The target is a putative pre-16S rRNA nuclease from Chloroflexota.

Target sequence: MNKYPGKVMALDLGDTRIGIALSDATRTIAKAYQVIKRKSRAEDFARYQRIIDEQKVTLLVVGLPVRLDGTDSPQTAWVRDYTAELAANVSVPVALHDEALTTRAAESSLREMGIRGKKARQRVDAVAAALILQSFLDETAGKGASL

Starting binder sequence: QSPNSLTFEEVKERGKKAMTVIKEFIKEGKSITEVRAVVTSFKFFVLENIEDEEEKAISYKDVNKLKKLLKEYIKANQ

Backbone model:
Amino acid sequence: MNKYPGKVMALDLGDTRIGIALSDATRTIAKAYQVIKRKSRAEDFARYQRIIDEQKVTLLVVGLPVRLDGTDSPQTAWVRDYTAELAANVSVPVALHDEALTTRAAESSLREMGIRGKKARQRVDAVAAALILQSFLDETAGKGASL
Amino acid sequence: QSPNSLTFEEVKERGKKAMTVIKEFIKEGKSITEVRAVVTSFKFFVLENIEDEEEKAISYKDVNKLKKLLKEYIKANQ
Repeated sequence: MNKYPGKVMALDLGDTRIGIALSDATRTIAKAYQVIKRKSRAEDFARYQRIIDEQKVTLLVVGLPVRLDGTDSPQTAWVRDYTAELAANVSVPVALHDEALTTRAAESSLREMGIRGKKARQRVDAVAAALILQSFLDETAGKGASL
Repeated sequence: QSPNSLTFEEVKERGKKAMTVIKEFIKEGKSITEVRAVVTSFKFFVLENIEDEEEKAISYKDVNKLKKLLKEYIKANQ
């Protein structure tokens, strides 16, 4: 039996960029990993699969941008469709995780600290991906939170 | 030469701001996700902008202070 469940990778699907976060092998701590420029689905799925192989990822999590009241938006529907296709094209299970607050939290924290400019958008994407993943890890670890 | 001196000063100022912001968020009862975002955002900013190991160690002291506040907040909300 595997002592560690393996790394989890999380995706924050933005309009032009994709934020990527990775956990450690014990699924305790999430870290921002990379921000990539969005291309075709086929190209992006291939890039995810390369990371999955290289980093020994065993679960992929996609941030699902539901409205604050829990209902779907057109963006929510698009992410569901993207994720269904993704699940058919990568070698690991794919889960959705509610991220309604994570992108806003990332944007707000950077704004409140006065971090602005061109690099700020990349930082938002990276931070949002890490927040999605940490939220997922905290929920699946049986209610305990960790850093 | 000090090509990074303005960057290091900027990071120090953002660390002071991050400390103010996290305390305000905690006082306002913001979600754990919102409070964690302050820590994660500042940590990422430090790691992206400081290459000198001594300056990084100094800046990371602020990250550790923020982490301590987050840990206490999480425990208080169990």

None of these binders was made or assayed, so every structure and binding effect described is a prediction.

The first mutant carried R14Y in the binder's first helix, where R14 hydrogen-bonded to the backbone of target M113 and G114. Computed binding was essentially unchanged. The tyrosine rested against target M113 and I115, while binder F44 shifted from target A32 to A30. Nonpolar packing may have offset the lost hydrogen bonds. The starting design remained the template, the best design so far and the parent of the next mutant.

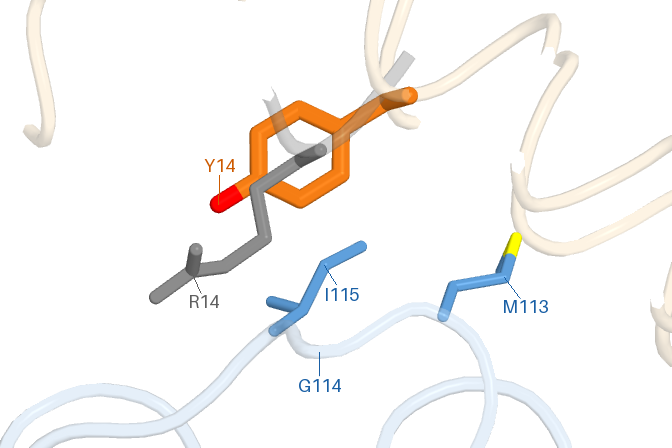
R14Y beside target M113, G114 and I115, with the old side chain in gray, the new one in orange and target residues in blue. These views use one predicted model apiece and draw its polar contacts as dashes; the discussion ignores those that don't recur across predictions.

A37T and F44W were tried together in the binder's second helix. A37 lay against target A105 and L131, with its backbone hydrogen-bonded to S109, and binder F44 touched target A32. Computed binding went down, and the mutant could not be placed reliably on the target. Either larger side chain might have caused crowding.

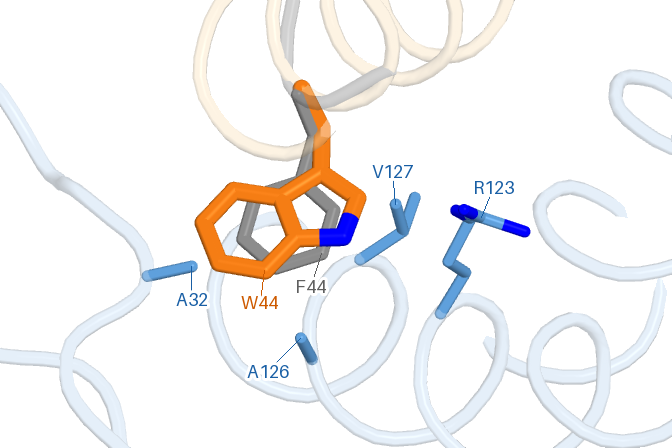
F44W laid onto the template's pose, near target A32, R123, A126 and V127.

The next mutant paired R14N with E55D. Binder R14 bonded to the target backbone at M113 and G114, whereas E55, in the binder's third helix, had no consistent partner. The pair was computed to be unfavorable, with no dependable pose. Asparagine may have been too short to replace arginine, though aspartate could also have destabilized its helix.

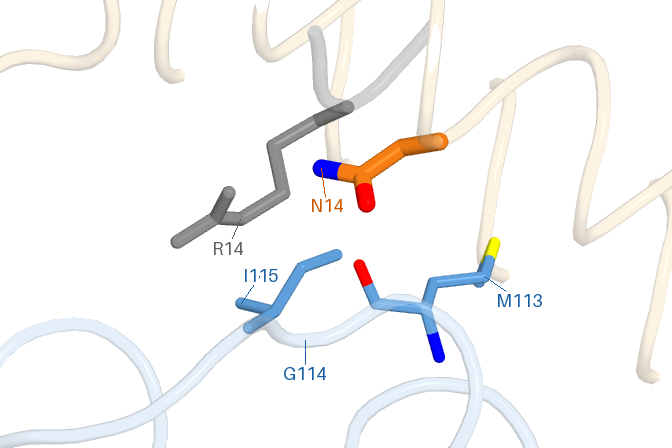
R14N with target M113, G114 and I115.

T33F and F44K changed two residues of the binder's second helix, which touched target T102 and A32 respectively. This mutant was expected to be a weaker binder, and its placement was uncertain. A bulky ring at position 33 or a charge on a nonpolar patch at position 44 could have been responsible.

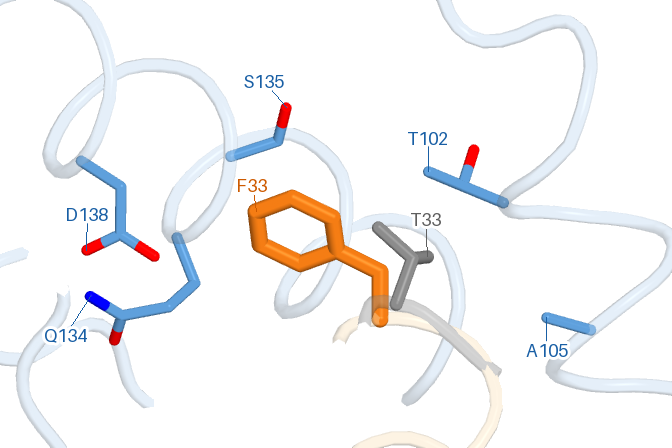
T33F superimposed on the template's pose, among target T102, A105, Q134, S135 and D138.

V38Q replaced a valine in the same binder helix that only grazed target S109 and M113. The modelled interaction got weaker, and no clear binding mode emerged. Such faint contacts did not explain the loss, although the valine may have supported the binder's own fold.

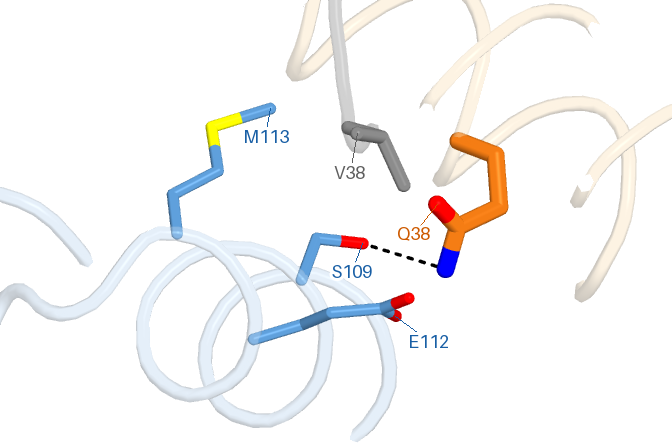
V38Q near target S109, E112 and M113.

Also in the second helix, E34D and F42Y altered a glutamate that brushed target A105 and a phenylalanine that leaned on target M113. Computed binding held steady, and neither mutation was kept. D34 still skimmed target A105, and Y42 met target M113 only lightly, suggesting that both positions tolerated a conservative change.

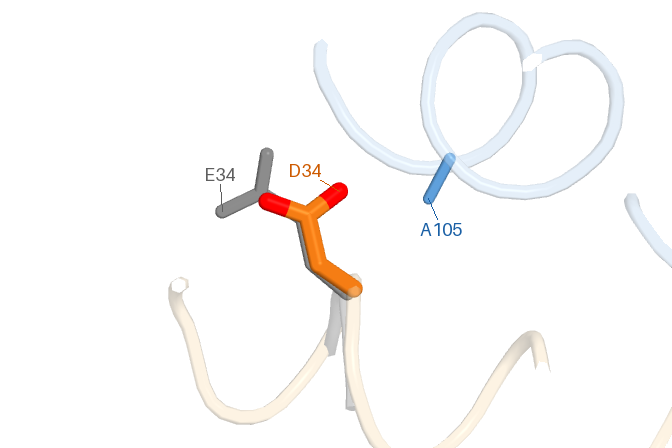
E34D next to target A105.

K43E reversed the charge of a second-helix lysine that had no lasting contact with the target. Computed binding went up. E43 lay against target K31 and formed a salt bridge with it, although binder R14 lost its bond to target G114 and binder T33 left target T102. Turning a likely repulsion between lysines into an attraction probably accounted for the gain. This mutant became the template.

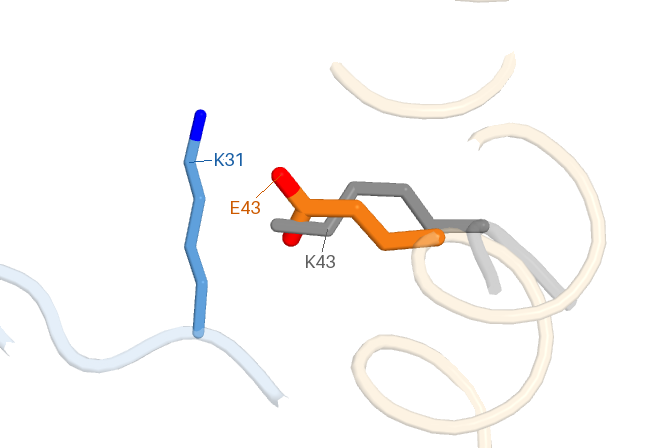
K43E facing target K31.

R14Y was then combined with T40L. In the template, R14 bonded to the backbone of target M113 and touched I115, while T40, in the binder's second helix, touched target V127. The modelled interaction got much stronger. Y14 sat against target I115, and L40 against target A130 and L131. Binder V21 and T33 also picked up target M113 and L131, respectively. Since R14Y alone had been neutral on the earlier template, the likelier contributor was leucine, which suits a hydrophobic helix face better than the small, polar threonine. Both mutations were carried forward.

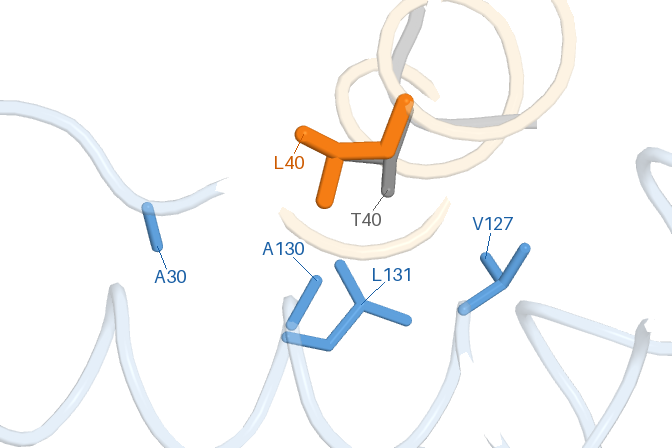
T40L among target A30, V127, A130 and L131.

L6F and F45I came next. L6, in the binder's N-terminal loop, scarcely reached target K119, and F45, in its second helix, contacted target I115 and R123. The mutant was expected to be a much stronger binder. F6 lay along target K119 and R123, while I45 kept only target I115. Binder N4 now touched and hydrogen-bonded to target Q122, and its backbone bonded to target R123. The smaller residue at 45 may have let the loop settle against the target, but the two effects were not separated. Both mutations entered the template.

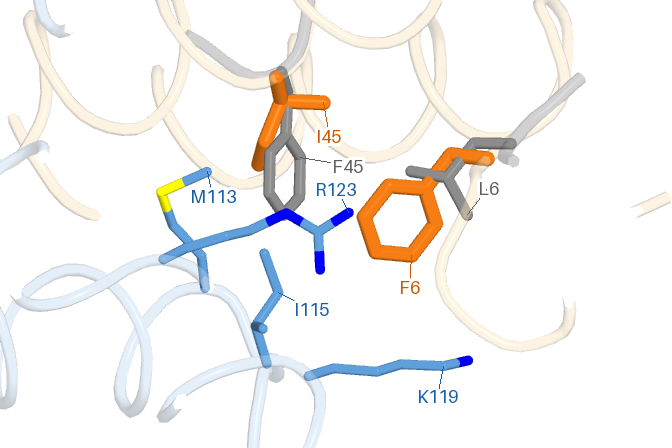
L6F and F45I with target M113, I115, K119 and R123.

E48Q removed the charge from a second-helix glutamate that lay against target R123 in a salt bridge. The mutation was computed to be neutral and was not retained. Q48 stayed against the arginine and hydrogen-bonded to it, which apparently served about as well as the charge pair.

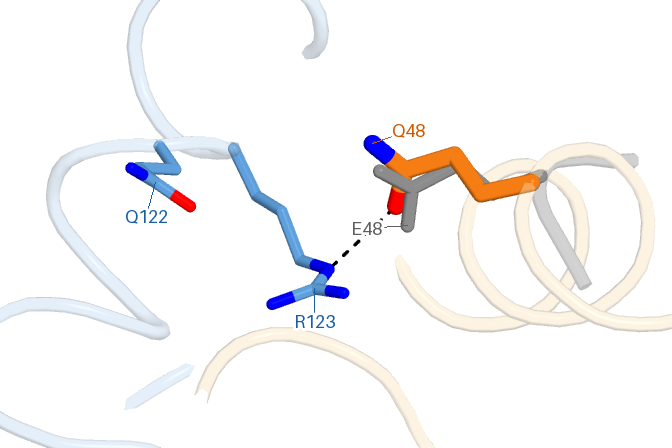
E48Q beside target Q122 and R123.

S5N was paired with F42R. The binder's loop residue S5 made glancing contact with target R123, and its F42 rested on target M113. Computed binding went down sharply, leaving no trustworthy pose. A charged arginine beside the nonpolar methionine was a plausible cause, though S5N might also have disturbed the loop between binder N4 and F6.

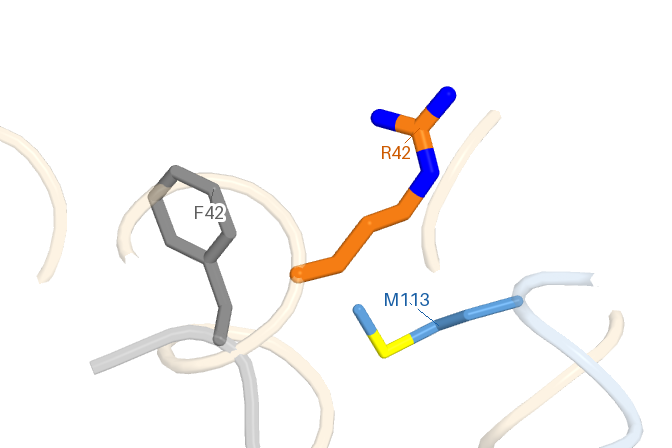
F42R overlaid on the template's pose, next to target M113.

L40M exchanged the binder leucine that covered target A130 and L131. The modelled interaction stayed about the same, so leucine remained. Methionine kept those partners and extended to target Q134, suggesting that covering the hydrophobic patch mattered more than extra reach.

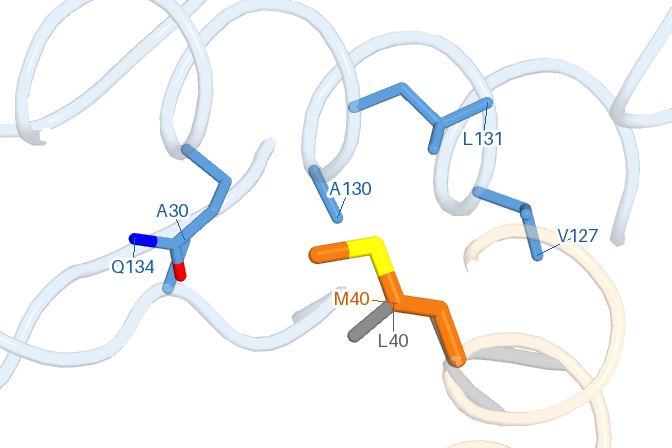
L40M with target A30, V127, A130, L131 and Q134.

K17M and E43Q each removed a binder charge. K17, in the first helix, touched target M113, and E43 formed the salt bridge with target K31. The combination was computed to be strongly unfavorable, and the complex could not be modelled with confidence. Losing the charge pair was a likely reason, but K17M may have contributed.

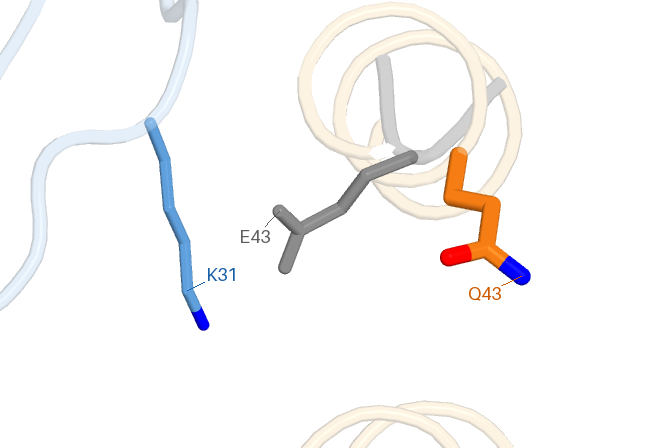
E43Q laid onto the template's pose, opposite target K31.

E34F put an aromatic ring in place of the second-helix glutamate that grazed target A105. The modelled interaction got weaker. F34 spread across target R104, A105 and S108, and binder Y14, F44 and I45 gained contacts with target G114, V127 and L110, respectively. However, binder N4 lost its hold on target Q122 and R123. The ring may have shifted the binder at the loop's expense, a reminder that added contacts need not improve predicted binding.

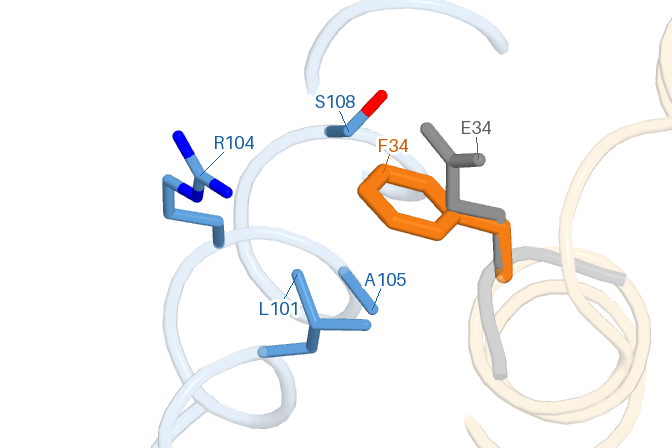
E34F near target L101, R104, A105 and S108.

L40F and E48Q changed the leucine on target A130 and L131 and the glutamate paired with target R123. Computed binding hardly moved, and the template stood. F40 added target A30 and Q134 to its partners, Q48 hydrogen-bonded to target R123, and binder F6 reached target I115. Binder E43 lost its salt bridge to target K31, so gains and losses may have cancelled.

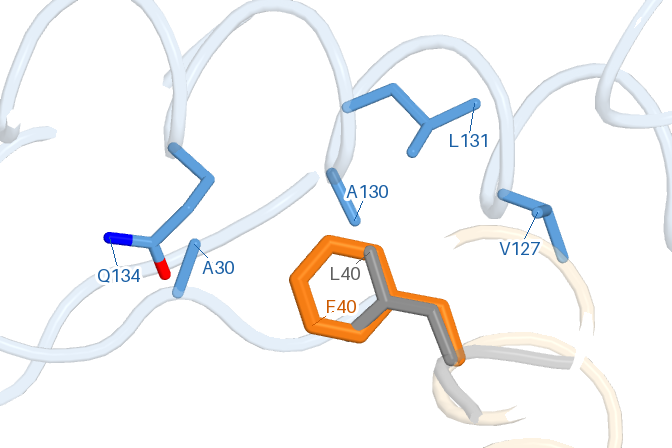
L40F among target A30, V127, A130, L131 and Q134.

E43M substituted an uncharged side chain for the binder glutamate that touched and ion-paired with target K31. This mutant was expected to be a much weaker binder and had no reliable pose. Together with the lysine and glutamine variants, it suggested that a negative charge mattered here. The preceding mutant had lost the close salt bridge but kept that charge, which may be why it was tolerated.

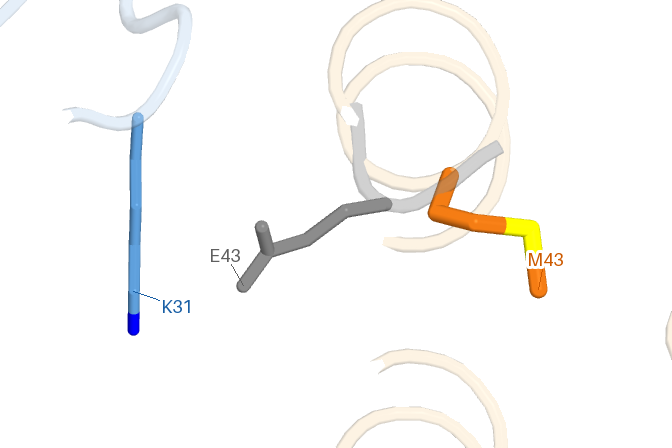
E43M superimposed on the template's pose, beside target K31.

F42T shrank the second-helix residue that rested on target M113. The modelled interaction was little changed, and phenylalanine was retained. T42 only brushed the methionine, while binder F6 gained target I115. The ring at position 42 therefore appeared dispensable.

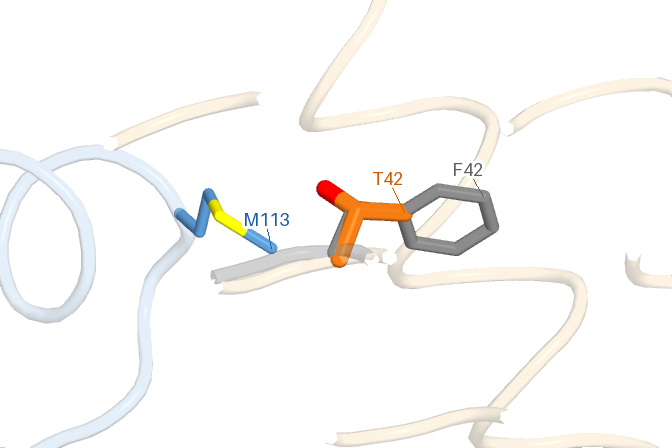
F42T next to target M113.

Y14F was combined with E48Q. Binder Y14 lay against target M113 and I115, and binder E48 paired with target R123. Computed binding stayed level, and neither mutation was adopted. F14 kept only target I115, Q48 again hydrogen-bonded to target R123, and binder V21 lost target M113. The tyrosine hydroxyl seemed to add little.

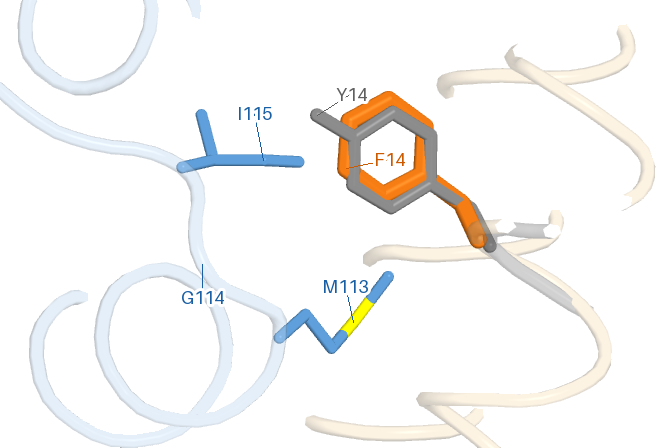
Y14F with target M113, G114 and I115.

A37E and F42V both fell in the binder's second helix. A37 nestled against target A105 and L131 with a backbone hydrogen bond to S109, and binder F42 touched target M113. The pair was computed to be strongly unfavorable. E37 contacted target S109 and L131 and bonded to the S109 backbone, while V42 kept target M113. Binder F6 and V38 gained target I115 and S109, respectively, but binder V21 lost target M113 and binder I45 lost target I115. Since threonine had been tolerated at 42, the likelier culprit was a large, charged residue in alanine's snug site, though A37E was not tried alone.

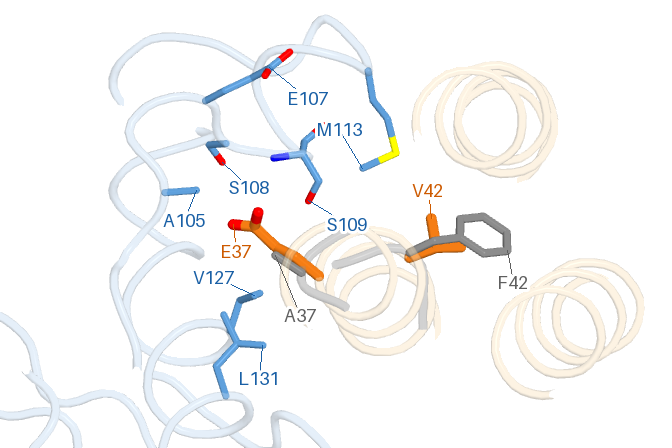
A37E and F42V with target A105, S109, M113, L131 and nearby residues.

The best design overall carried L6F, R14Y, T40L, K43E and F45I, and was expected to be a much stronger binder than the starting design.

Final binder sequence: QSPNSFTFEEVKEYGKKAMTVIKEFIKEGKSITEVRAVVLSFEFIVLENIEDEEEKAISYKDVNKLKKLLKEYIKANQ

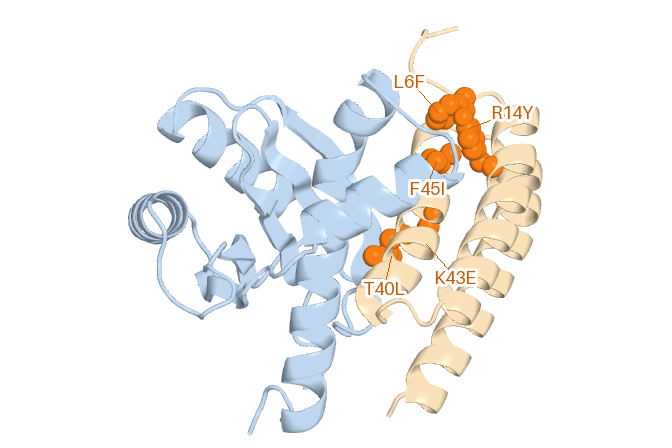
The whole final complex, with the target in pale blue, the binder in pale orange and the side chains that differ from the start as orange spheres.

The predictions favored an interface built around the binder's second helix. They preferred a sizeable hydrophobic residue at position 40 against target A130 and L131, where leucine, methionine and phenylalanine all served, and a negative charge at 43 opposite target K31. Around these, binder R36 paired with target D138, the small binder residues A37 and S41 hydrogen-bonded to target S109, and binder F44 covered target A32, Y33, R123 and A126. The binder's first helix supplied packing against target E112, M113 and I115. An aromatic residue at binder position 6 together with isoleucine at 45 was also favored, with the loop lying against target K119, Q122 and R123.

The predictions left some freedom in the binder, accepting tyrosine or phenylalanine at 14, phenylalanine, tyrosine or threonine at 42, and glutamate or glutamine at 48. They argued against removing the negative charge at 43, or placing glutamine at 38 or phenylalanine at 34. Less certainly, because these mutations came in pairs, they also disfavored enlarging A37, replacing F44 with tryptophan or lysine, and putting arginine at 42 beside target M113.